Antibody Fv variants against the IS66 accessory protein TnpB

The target is the IS66 family insertion sequence element accessory protein TnpB: MLRPSNEVQVFLYVQPVDMRKSIDGLSALVEQEMALSPSMAALFVFCNRGRDKIKLLCWERNGFIVWYKRLEKQRFRWPSSHETLSLTGQELNWLLDGFDLFNNQPHSRVYFESVT

The starting Fv, with VH and VL each numbered sequentially: VH: QVQLVQSGAEVKKPGSSVKVSCKASGGNFSKYSIHWVRQAPGQGLEWMGIIVISKDKAYYNQRFKGRVTITADESTSTAYMELSSLRSEDTAVYYCARGADPLEEDDEMDVWGQGTLVTVSS VL: DIVMTQTPLSLSVTPGQPASISCRSSQSLQDSEGDDWLHWYLQKPGQSPQLLIYEVSYRESGVPDRFSGSGSGTDFTLKISRVEAEDVGVYYCMQDTKRPHTFGQGTKLEIK

In silico complex, binder last:
């Protein structure tokens, strides 16, 4: 309910995003910068420059949902390599818990192609 | 890295117009906004308006009441601010500044031009 | 228009001592999601303004950690833990929660 399924497909936009963006702004980023459909069956994940605020965009049945989280004292361990990373829901849950994704991706998936 | 270089100082008569240029180098000009801010001698900063280059849309401070026109030319990576019907109180340094966040319409200004002195005297 | 009021307007500080600048807005700068859009700029003598602190508390790249920002709603503060000679200039707070974007009137920092 407050956490995505471990099996959901996740796309992570690595570049900083101003948290002023909401549904329309984030949807435009998915289309224009990630070259993906914002209504596809996936979660799209965005983080601010300060790495303490995160938004998730997803399509749900008949509308968009934006989930917004602010860390009160710590920062997310955000990747710094490519424009878009493809993650599993489990990897996203590790990121949301403050884990370093490289430490939690044992052999197979962190090193992704750009989708654009 | 990103630099903004403005056109040189100008001396103008009341009632005329001035057009200040702001050329960007480095970075992706079309994804960012350009703000215009002025500073009268010995005074504080005053926001004049912004152009969101990706939308070709400008927004203005109503204090200037249609005397300001802000435009951009993507092919030359240059923004322009034109101020018409000049008055002596329009004597100021005019700055261009880049918005920090791509595709945003309101943002902080992370890179500033060197300023352009416009002197309006009769 | 949102009016931004800075205090003090002028500040004279012995090197190595702290400084504090207040910025108050005539309306809350908090948006509907609880974020405040308040920024601080420094204009050193003879220079263009430069971004110092964005979104209340984040230091721009290259800004020393002796600078810190805090506050929420209508009351914001910039602190310099130990003033250095290079810190002289005029400090401006600025809001972009609403158009037109507005600056405070500035606080001139001088070395005593």
């Amino acid at each position: 309910m407050l956490r995505p399924s471990n099996e959901v497909q996740v796309f992570l936009y690595v570049q900083p995003v101003d948290m002023r963006k909401s549904i329309d702004g984030l949807s435009a980023l998915v289309e224009q910068e990630m070259a993906l459909s914002p209504s596809m069956a996936a979660l799209f994940v965005f983080c601010n420059r300060g790495r303490d605020k995160i938004k998730l965009l997803c399509w749900e049945r008949n509308g968009f949902i934006v989930w917004y989280k602010r860390l009160e004292k710590q920062r997310f361990r955000w990747p710094s390599s490519h424009e878009t990373l493809s993650l599993t829901g489990q990897e996203l849950n590790w990121l949301l818990d403050g884990f370093d994704l490289f430490n939690n991706q044992p052999h197979s998936r962190v090193y992704f192609e750009s989708v654009t | 890295q990103v630099q903004l270089v403005q056109s040189g100082a100008e001396v103008k008569k009341p009632g005329s117009s001035v057009k200040v240029s702001c050329k960007a180098s480095g970075g992706n000009f079309s994804k960012y906004s350009i703000h215009w801010v002025r500073q009268a001698p010995g005074q504080g900063l005053e926001w004049m308006g912004i152009i969101v280059i990706s939308k070709d849309k400008a927004y203005y401070n109503q204090r200037f009441k249609g005397r300001v026109t802000i435009t951009a030319d993507e092919s030359t990576s240059t923004a322009y601010m034109e101020l018409s019907s000049l008055r002596s109180e329009d004597t100021a340094v005019y700055y261009c500044a880049r918005g920090a966040d791509p595709l945003e319409e309101d943002d902080e200004m992370d890179v500033w031009g060197q300023g352009t002195l416009v002197t309006v005297s009769s | 228009d949102i009016v931004m009021t800075q205090t003090p307007l002028s500040l004279s500080v012995t090197p190595g001592q702290p400084a504090s600048i207040s910025c108050r807005s005539s309306q809350s700068l908090q948006d509907s999601e609880g974020d405040d859009w308040l920024h601080w700029y420094l204009q050193k003598p003879g220079q263009s303004p430069q971004l110092l602190i964005y979104e209340v508390s984040y230091r721009e790249s290259g800004v020393p950690d002796r600078f810190s920002g805090s506050g929420s709603g209508t009351d914001f503060t910039l602190k310099i833990s130990r003033v250095e000679a290079e810190d002289v200039g005029v400090y401006y707070c600025m809001q972009d929660t609403k158009r037109p974007h507005t600056f405070g009137q500035g606080t001139k920092l001088e070395i005593k």

All structures and binding effects described here are computed predictions rather than measurements.

The first design, VL Asp35Tyr, scores far below the starting Fv. Asp35, in CDR-L1, forms a salt bridge with target Lys53 and lies against target Tyr68, to which it also hydrogen-bonds. The tyrosine variant cannot be placed reliably on the target, so its contacts are unknown, but lost charge and added bulk are both plausible causes. Asp35 stays.

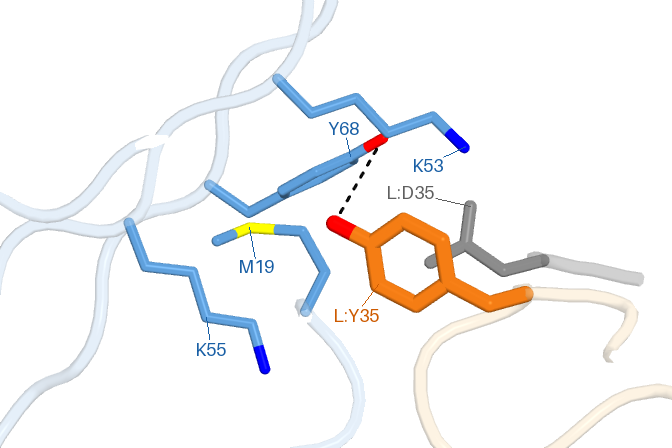
VL Asp35Tyr, with the old side chain in gray, the new one in orange, and target Met19, Lys53, Lys55 and Tyr68 in blue. Dashes in these pictures mark polar contacts in a single prediction; the description keeps to bonds found in a majority of the models.

With VH Glu104Asp, predicted binding is essentially unchanged. Either acid at this CDR-H3 position pairs with target Lys21 while sitting close to the like charge of target Asp18, so shortening the side chain probably preserves the same mix of attraction and repulsion. Nearby, VH Leu103 gains contact with target Leu29 and VH Asp101 loses its packing against Asp18. The swap is not kept.

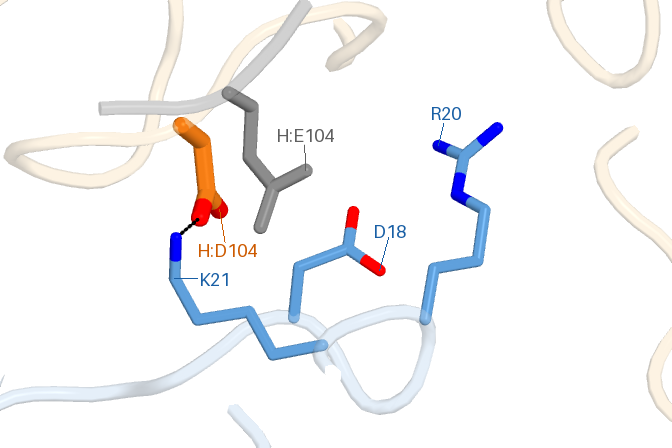
VH Glu104Asp beside target Asp18, Arg20 and Lys21.

VH Glu108Trp has a negative predicted effect. Glu108, in CDR-H3, also lies near target Asp18, but it forms a salt bridge with target Arg49. No dependable complex emerges for the variant. Giving up the ion pair and accommodating a large ring presumably cost more than any relief from Asp18 is worth, and Glu108 remains.

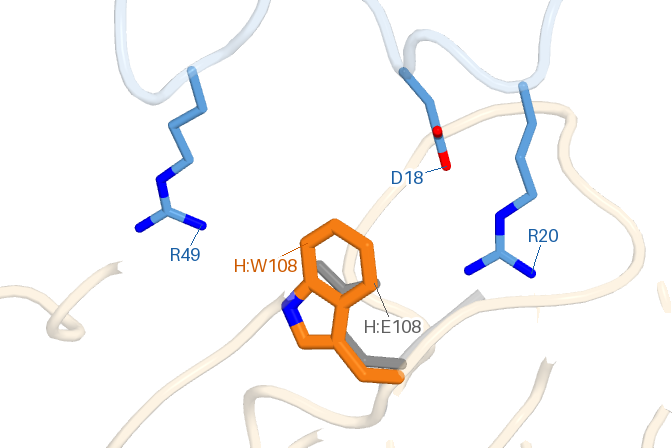
VH Glu108Trp with target Asp18, Arg20 and Arg49.

VH Lys31His + VL Trp37Glu is expected to be a much weaker binder than the start. Lys31, in CDR-H1, makes a salt bridge with target Glu33, while the framework residue Trp37 rests against target Asp18, Met19 and Arg20. The variant's binding geometry is uncertain. A mostly neutral histidine could weaken the bridge, and glutamate replaces a broad aromatic surface with another acid near Asp18. The two effects cannot be separated, and both swaps are dropped.

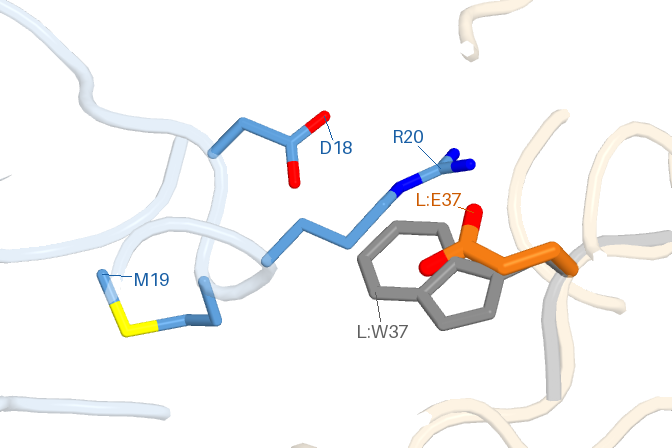
VL Trp37Glu laid onto the earlier design's pose, with target Asp18, Met19 and Arg20.

VH Ala100Asp + VH Asp101Phe scores about level with the start. In CDR-H3, residue 100 only grazes target Arg49 whether it is alanine or aspartate. Phe101 removes a negative charge beside target Asp18 and spreads across Pro16, Val17, Asp18 and Arg49, while VL Trp37 loses contact with target Met19. The wider contact brings no net gain, perhaps because one swap offsets the other, and neither is carried forward.

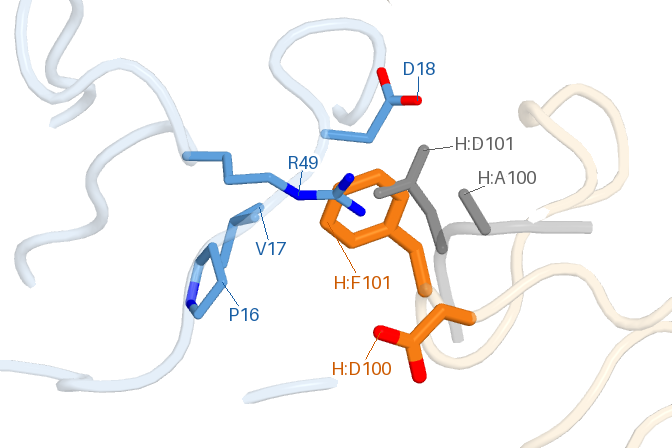
VH Ala100Asp + VH Asp101Phe near target Pro16, Val17, Asp18 and Arg49.

For VH Glu104Lys + VL Gly34Ser, predicted binding is sharply reduced, and the model settles on no trustworthy arrangement. Lysine might suit target Asp18, but it replaces the salt bridge to target Lys21 with a possible repulsion, and target Arg20 is close as well. Gly34, in CDR-L1, has only a glancing contact with target Arg70, though serine could alter the loop's shape. Either swap may be responsible, and the start remains the best design so far.

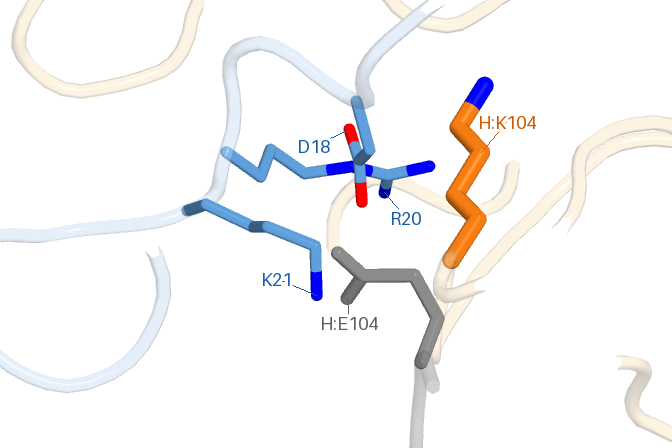
VH Glu104Lys with target Asp18, Arg20 and Lys21.

VH Asp101Val + VH Glu104Ser is far superior to the start by the score. Both original acids sit close to target Asp18. Now Val101 lies against target Val17 and Asp18, and Ser104 hydrogen-bonds to Asp18, at the price of the salt bridge to target Lys21. Relief of charge repulsion is a likely explanation, although neither swap can take the credit alone.

The rest of the interface adjusts too. VH Ala100 meets target Arg49, and target Arg70 gains a backbone hydrogen bond with VL Gly34 and a salt bridge with VL Asp35. VH Glu108 is no longer close to Asp18, and VL Trp37 draws away from target Asp18 and Met19. This becomes the best design so far, and both swaps are carried forward.

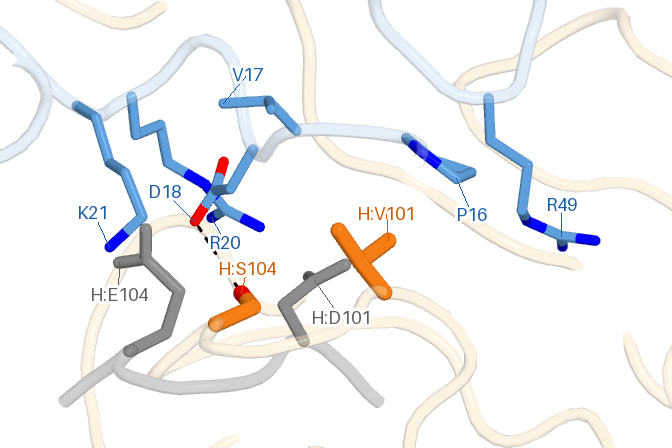
VH Asp101Val + VH Glu104Ser with target Pro16, Val17, Asp18, Arg20, Lys21 and Arg49.

On that background, VH Ser104Arg + VL Tyr54Trp has a strongly negative predicted effect. The swaps replace the small hydrogen-bond partner of target Asp18 and the CDR-L2 ring that covers target Arg49 and Gly50. The new contacts cannot be read with confidence. Both replacements are larger and may crowd the interface, and arginine brings positive charge toward target Arg20 and Lys21. This echoes the Lys104 design, but again a second swap clouds the cause. Neither is kept.

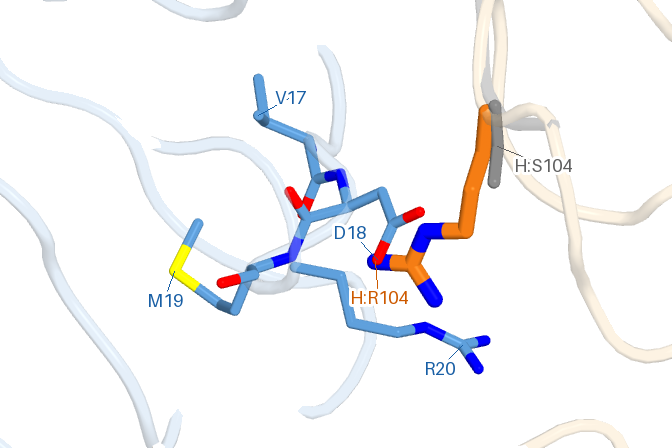
VH Ser104Arg laid onto the earlier design's pose, with target Val17, Asp18, Met19 and Arg20.

VL Gly34Leu leaves predicted binding about where it is. The hydrogen bond to target Arg70 runs through the backbone and survives the swap, while the leucine side chain finds no new partner. The position evidently has room for more than glycine, which hints that Lys104 is the greater liability in the earlier pairing with Ser34. Gly34 is retained.

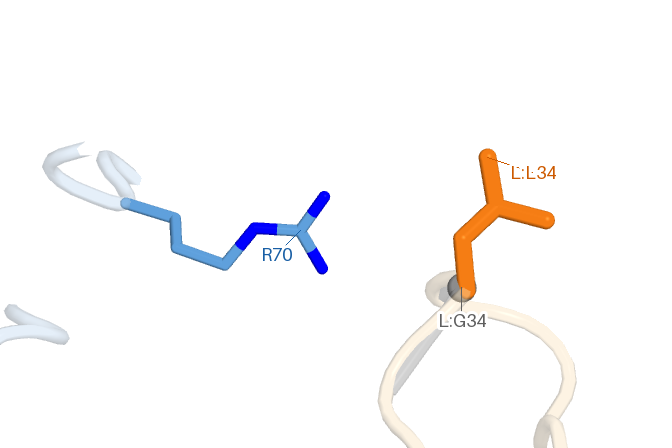
VL Gly34Leu beside target Arg70.

The predicted effect of VH Asp106Glu is neutral. This CDR-H3 residue keeps its backbone hydrogen bond to target Arg20, an interaction that need not depend on side-chain length. The longer glutamate also leans on Arg20, with no evident benefit, so Asp106 stays.

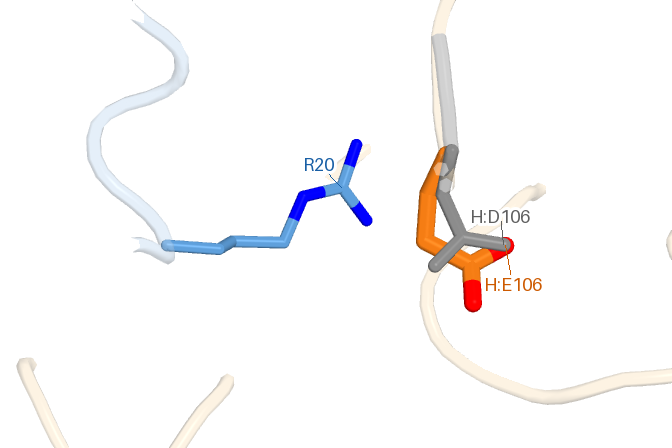
VH Asp106Glu beside target Arg20.

VH Pro102Ile + VL Glu55Tyr scores below the best design so far. Pro102, in CDR-H3, brushes target Pro16, and isoleucine makes only faint contacts with target Tyr13, Gln15, Pro16 and Glu33. In CDR-L2, Glu55 hydrogen-bonds to target Asn48 and pairs with Lys53, despite the nearby acid Asp52. Tyrosine trades these bonds for packing against target Arg49 and Gly50.

VH Asp106 also loses its hydrogen bond to target Arg20, and VL Tyr54 its contact with Gly50. The lost polar bonds could explain the decline, as could a loop loosened by removing proline. Both swaps are set aside.

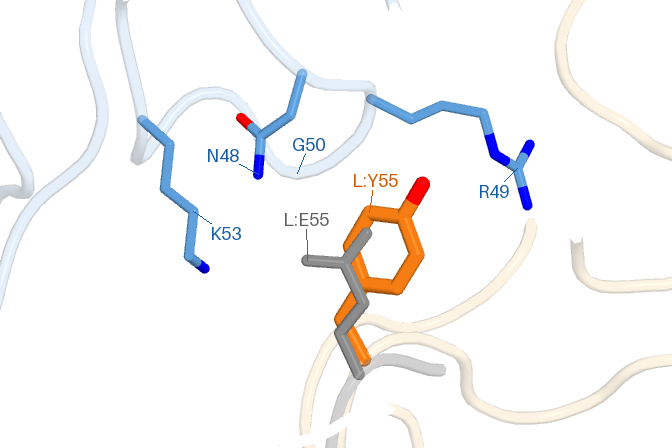
VL Glu55Tyr with target Asn48, Arg49, Gly50 and Lys53.

VH Val101Gly greatly reduces predicted binding. Valine fits against target Val17 and Asp18, whereas glycine holds no lasting contact. Its neighbors suffer too: VH Ser104 lets go of Asp18, and VH Ala100 of target Arg49. New packing of VH Lys31 against target Glu33 and VL Trp37 against Asp18 does not compensate. Valine thus seems to support the shape of CDR-H3 as well as touching the target, and merely lacking a charge here is not enough. Val101 stays.

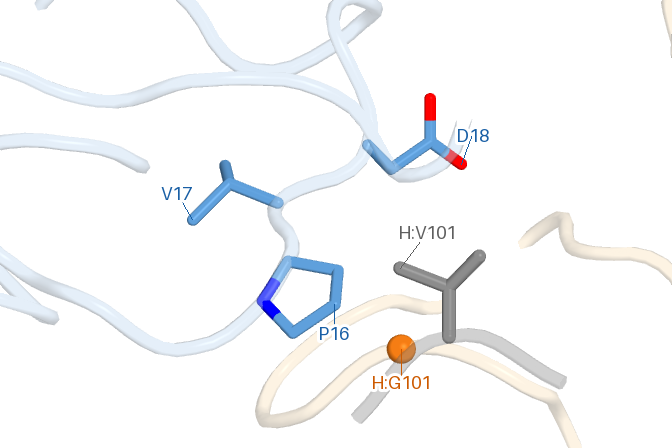
VH Val101Gly with target Pro16, Val17 and Asp18.

With VL Trp37Tyr, predicted binding is improved. Both rings lie against target Arg20, and the contact that is gained lies elsewhere, between VL Tyr58 and target Gly50. The smaller aromatic may let VL settle more comfortably, but the local contacts do not explain the gain. Tyr37 joins Val101 and Ser104 in the best design so far.

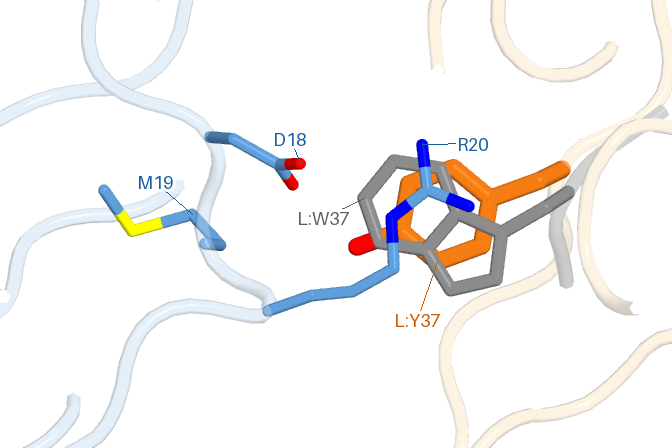
VL Trp37Tyr with target Asp18, Met19 and Arg20.

VL Glu55Arg is inferior to that design by the score. Reversing the charge creates a salt bridge with target Asp52, but gives up the hydrogen bond to target Asn48 and sets a like charge beside the former partner, Lys53. The contacts of CDR-L1 shift as well: VL Glu33 picks up Lys53 but leaves target Tyr68, and VL Asp35 loses its hydrogen bond to Tyr68 and comes near Asp52. This patch of mixed charge appears better served by glutamate, which is retained.

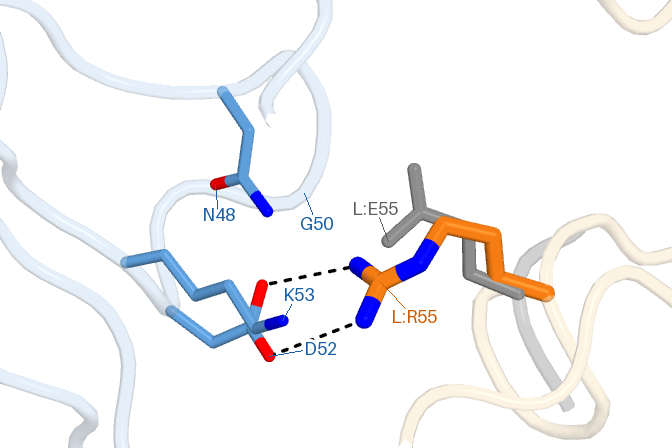
VL Glu55Arg with target Asn48, Gly50, Asp52 and Lys53.

VL Tyr58His is expected to be a stronger binder than the best design so far. Tyr58, in CDR-L2, contacts target Gly50, Asp52 and Arg75 and hydrogen-bonds to Asp52. Histidine preserves the interactions with Gly50 and Asp52 and turns the Arg75 contact into a hydrogen bond. Its compact ring can donate at one nitrogen and accept at the other, which plausibly suits a site with both an acid and an arginine. His58 is carried forward.

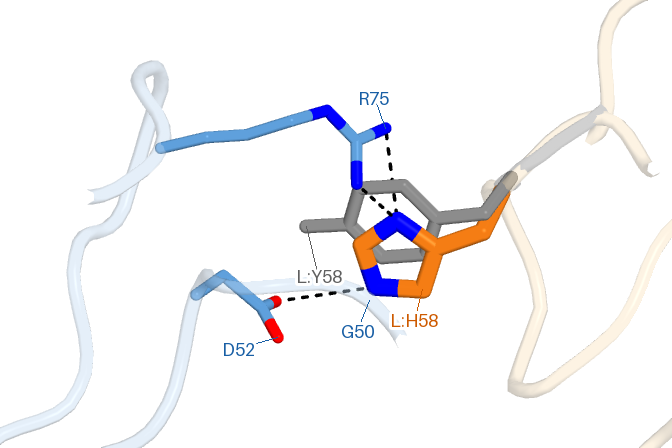
VL Tyr58His with target Gly50, Asp52 and Arg75.

VH Val101Gln scores below the His58 design. Glutamine still reaches target Asp18 but no longer touches Val17, and VL Glu55 loses its hydrogen bond to target Asn48. A flexible polar side chain is probably a poorer match for this spot than compact, nonpolar valine. The swap is not kept.

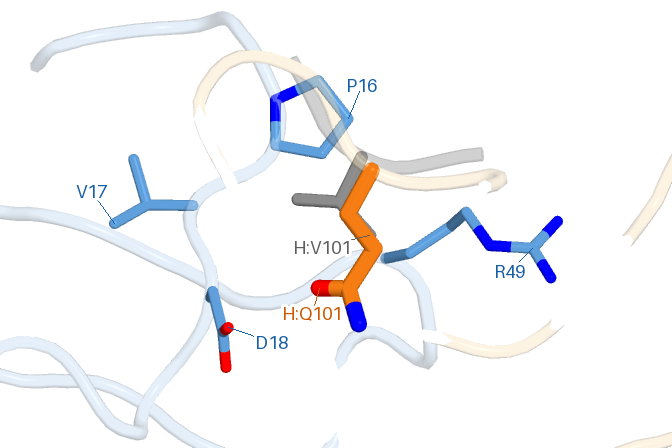
VH Val101Gln with target Pro16, Val17, Asp18 and Arg49.

The best design overall carries VH Asp101Val + VH Glu104Ser + VL Trp37Tyr + VL Tyr58His. It scores far above the start and has a confidently modelled interface. Its sequence is: VH: QVQLVQSGAEVKKPGSSVKVSCKASGGNFSKYSIHWVRQAPGQGLEWMGIIVISKDKAYYNQRFKGRVTITADESTSTAYMELSSLRSEDTAVYYCARGAVPLSEDDEMDVWGQGTLVTVSS VL: DIVMTQTPLSLSVTPGQPASISCRSSQSLQDSEGDDYLHWYLQKPGQSPQLLIYEVSHRESGVPDRFSGSGSGTDFTLKISRVEAEDVGVYYCMQDTKRPHTFGQGTKLEIK

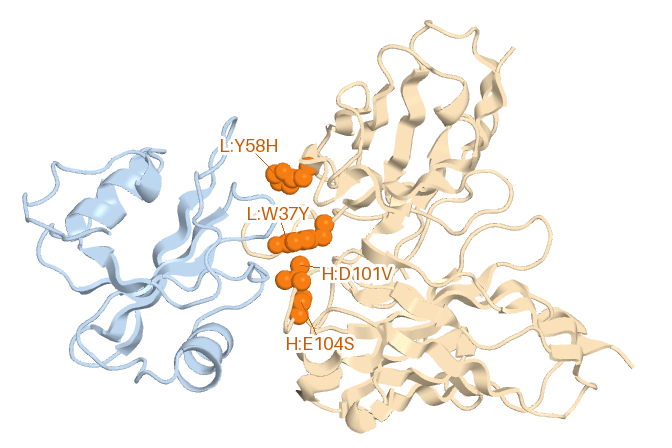
The whole final complex, with the target in pale blue, the binder in pale orange and the side chains that differ from the start as orange spheres.

The predictions favor a binder that is uncharged where it meets target Asp18 and acidic where it meets most of the surrounding lysines and arginines. In CDR-H3, that means a compact hydrophobic side chain at VH 101, against target Val17 and Asp18, together with a small hydrogen-bonding one at VH 104. In VL, they favor tyrosine over tryptophan at 37, against target Arg20, and histidine over tyrosine at 58, bonded to target Asp52 and Arg75.

Salt bridges surround these contacts in the final model. VH Glu108 and VL Glu60 pair with target Arg49, and VL Glu33, Asp35, Glu55 and Asp96 pair with target Lys55, Arg70, Lys53 and Arg20, respectively. VH Lys31 meets target Glu33. Of these binder residues, only VH Glu108, VL Asp35 and VL Glu55 are tested by single swaps, and each time the acid is preferred. VL 34 and VH 106 bond through the backbone and accept leucine and glutamate, respectively, without predicted gain.

The predictions argue against keeping acids at both VH 101 and 104, against glycine or glutamine at VH 101, and against exchanging the three tested acids for the aromatic or basic residues tried. Positive charge at VH 104 and an acid at VL 37 also look unfavorable, although that evidence comes only from paired swaps.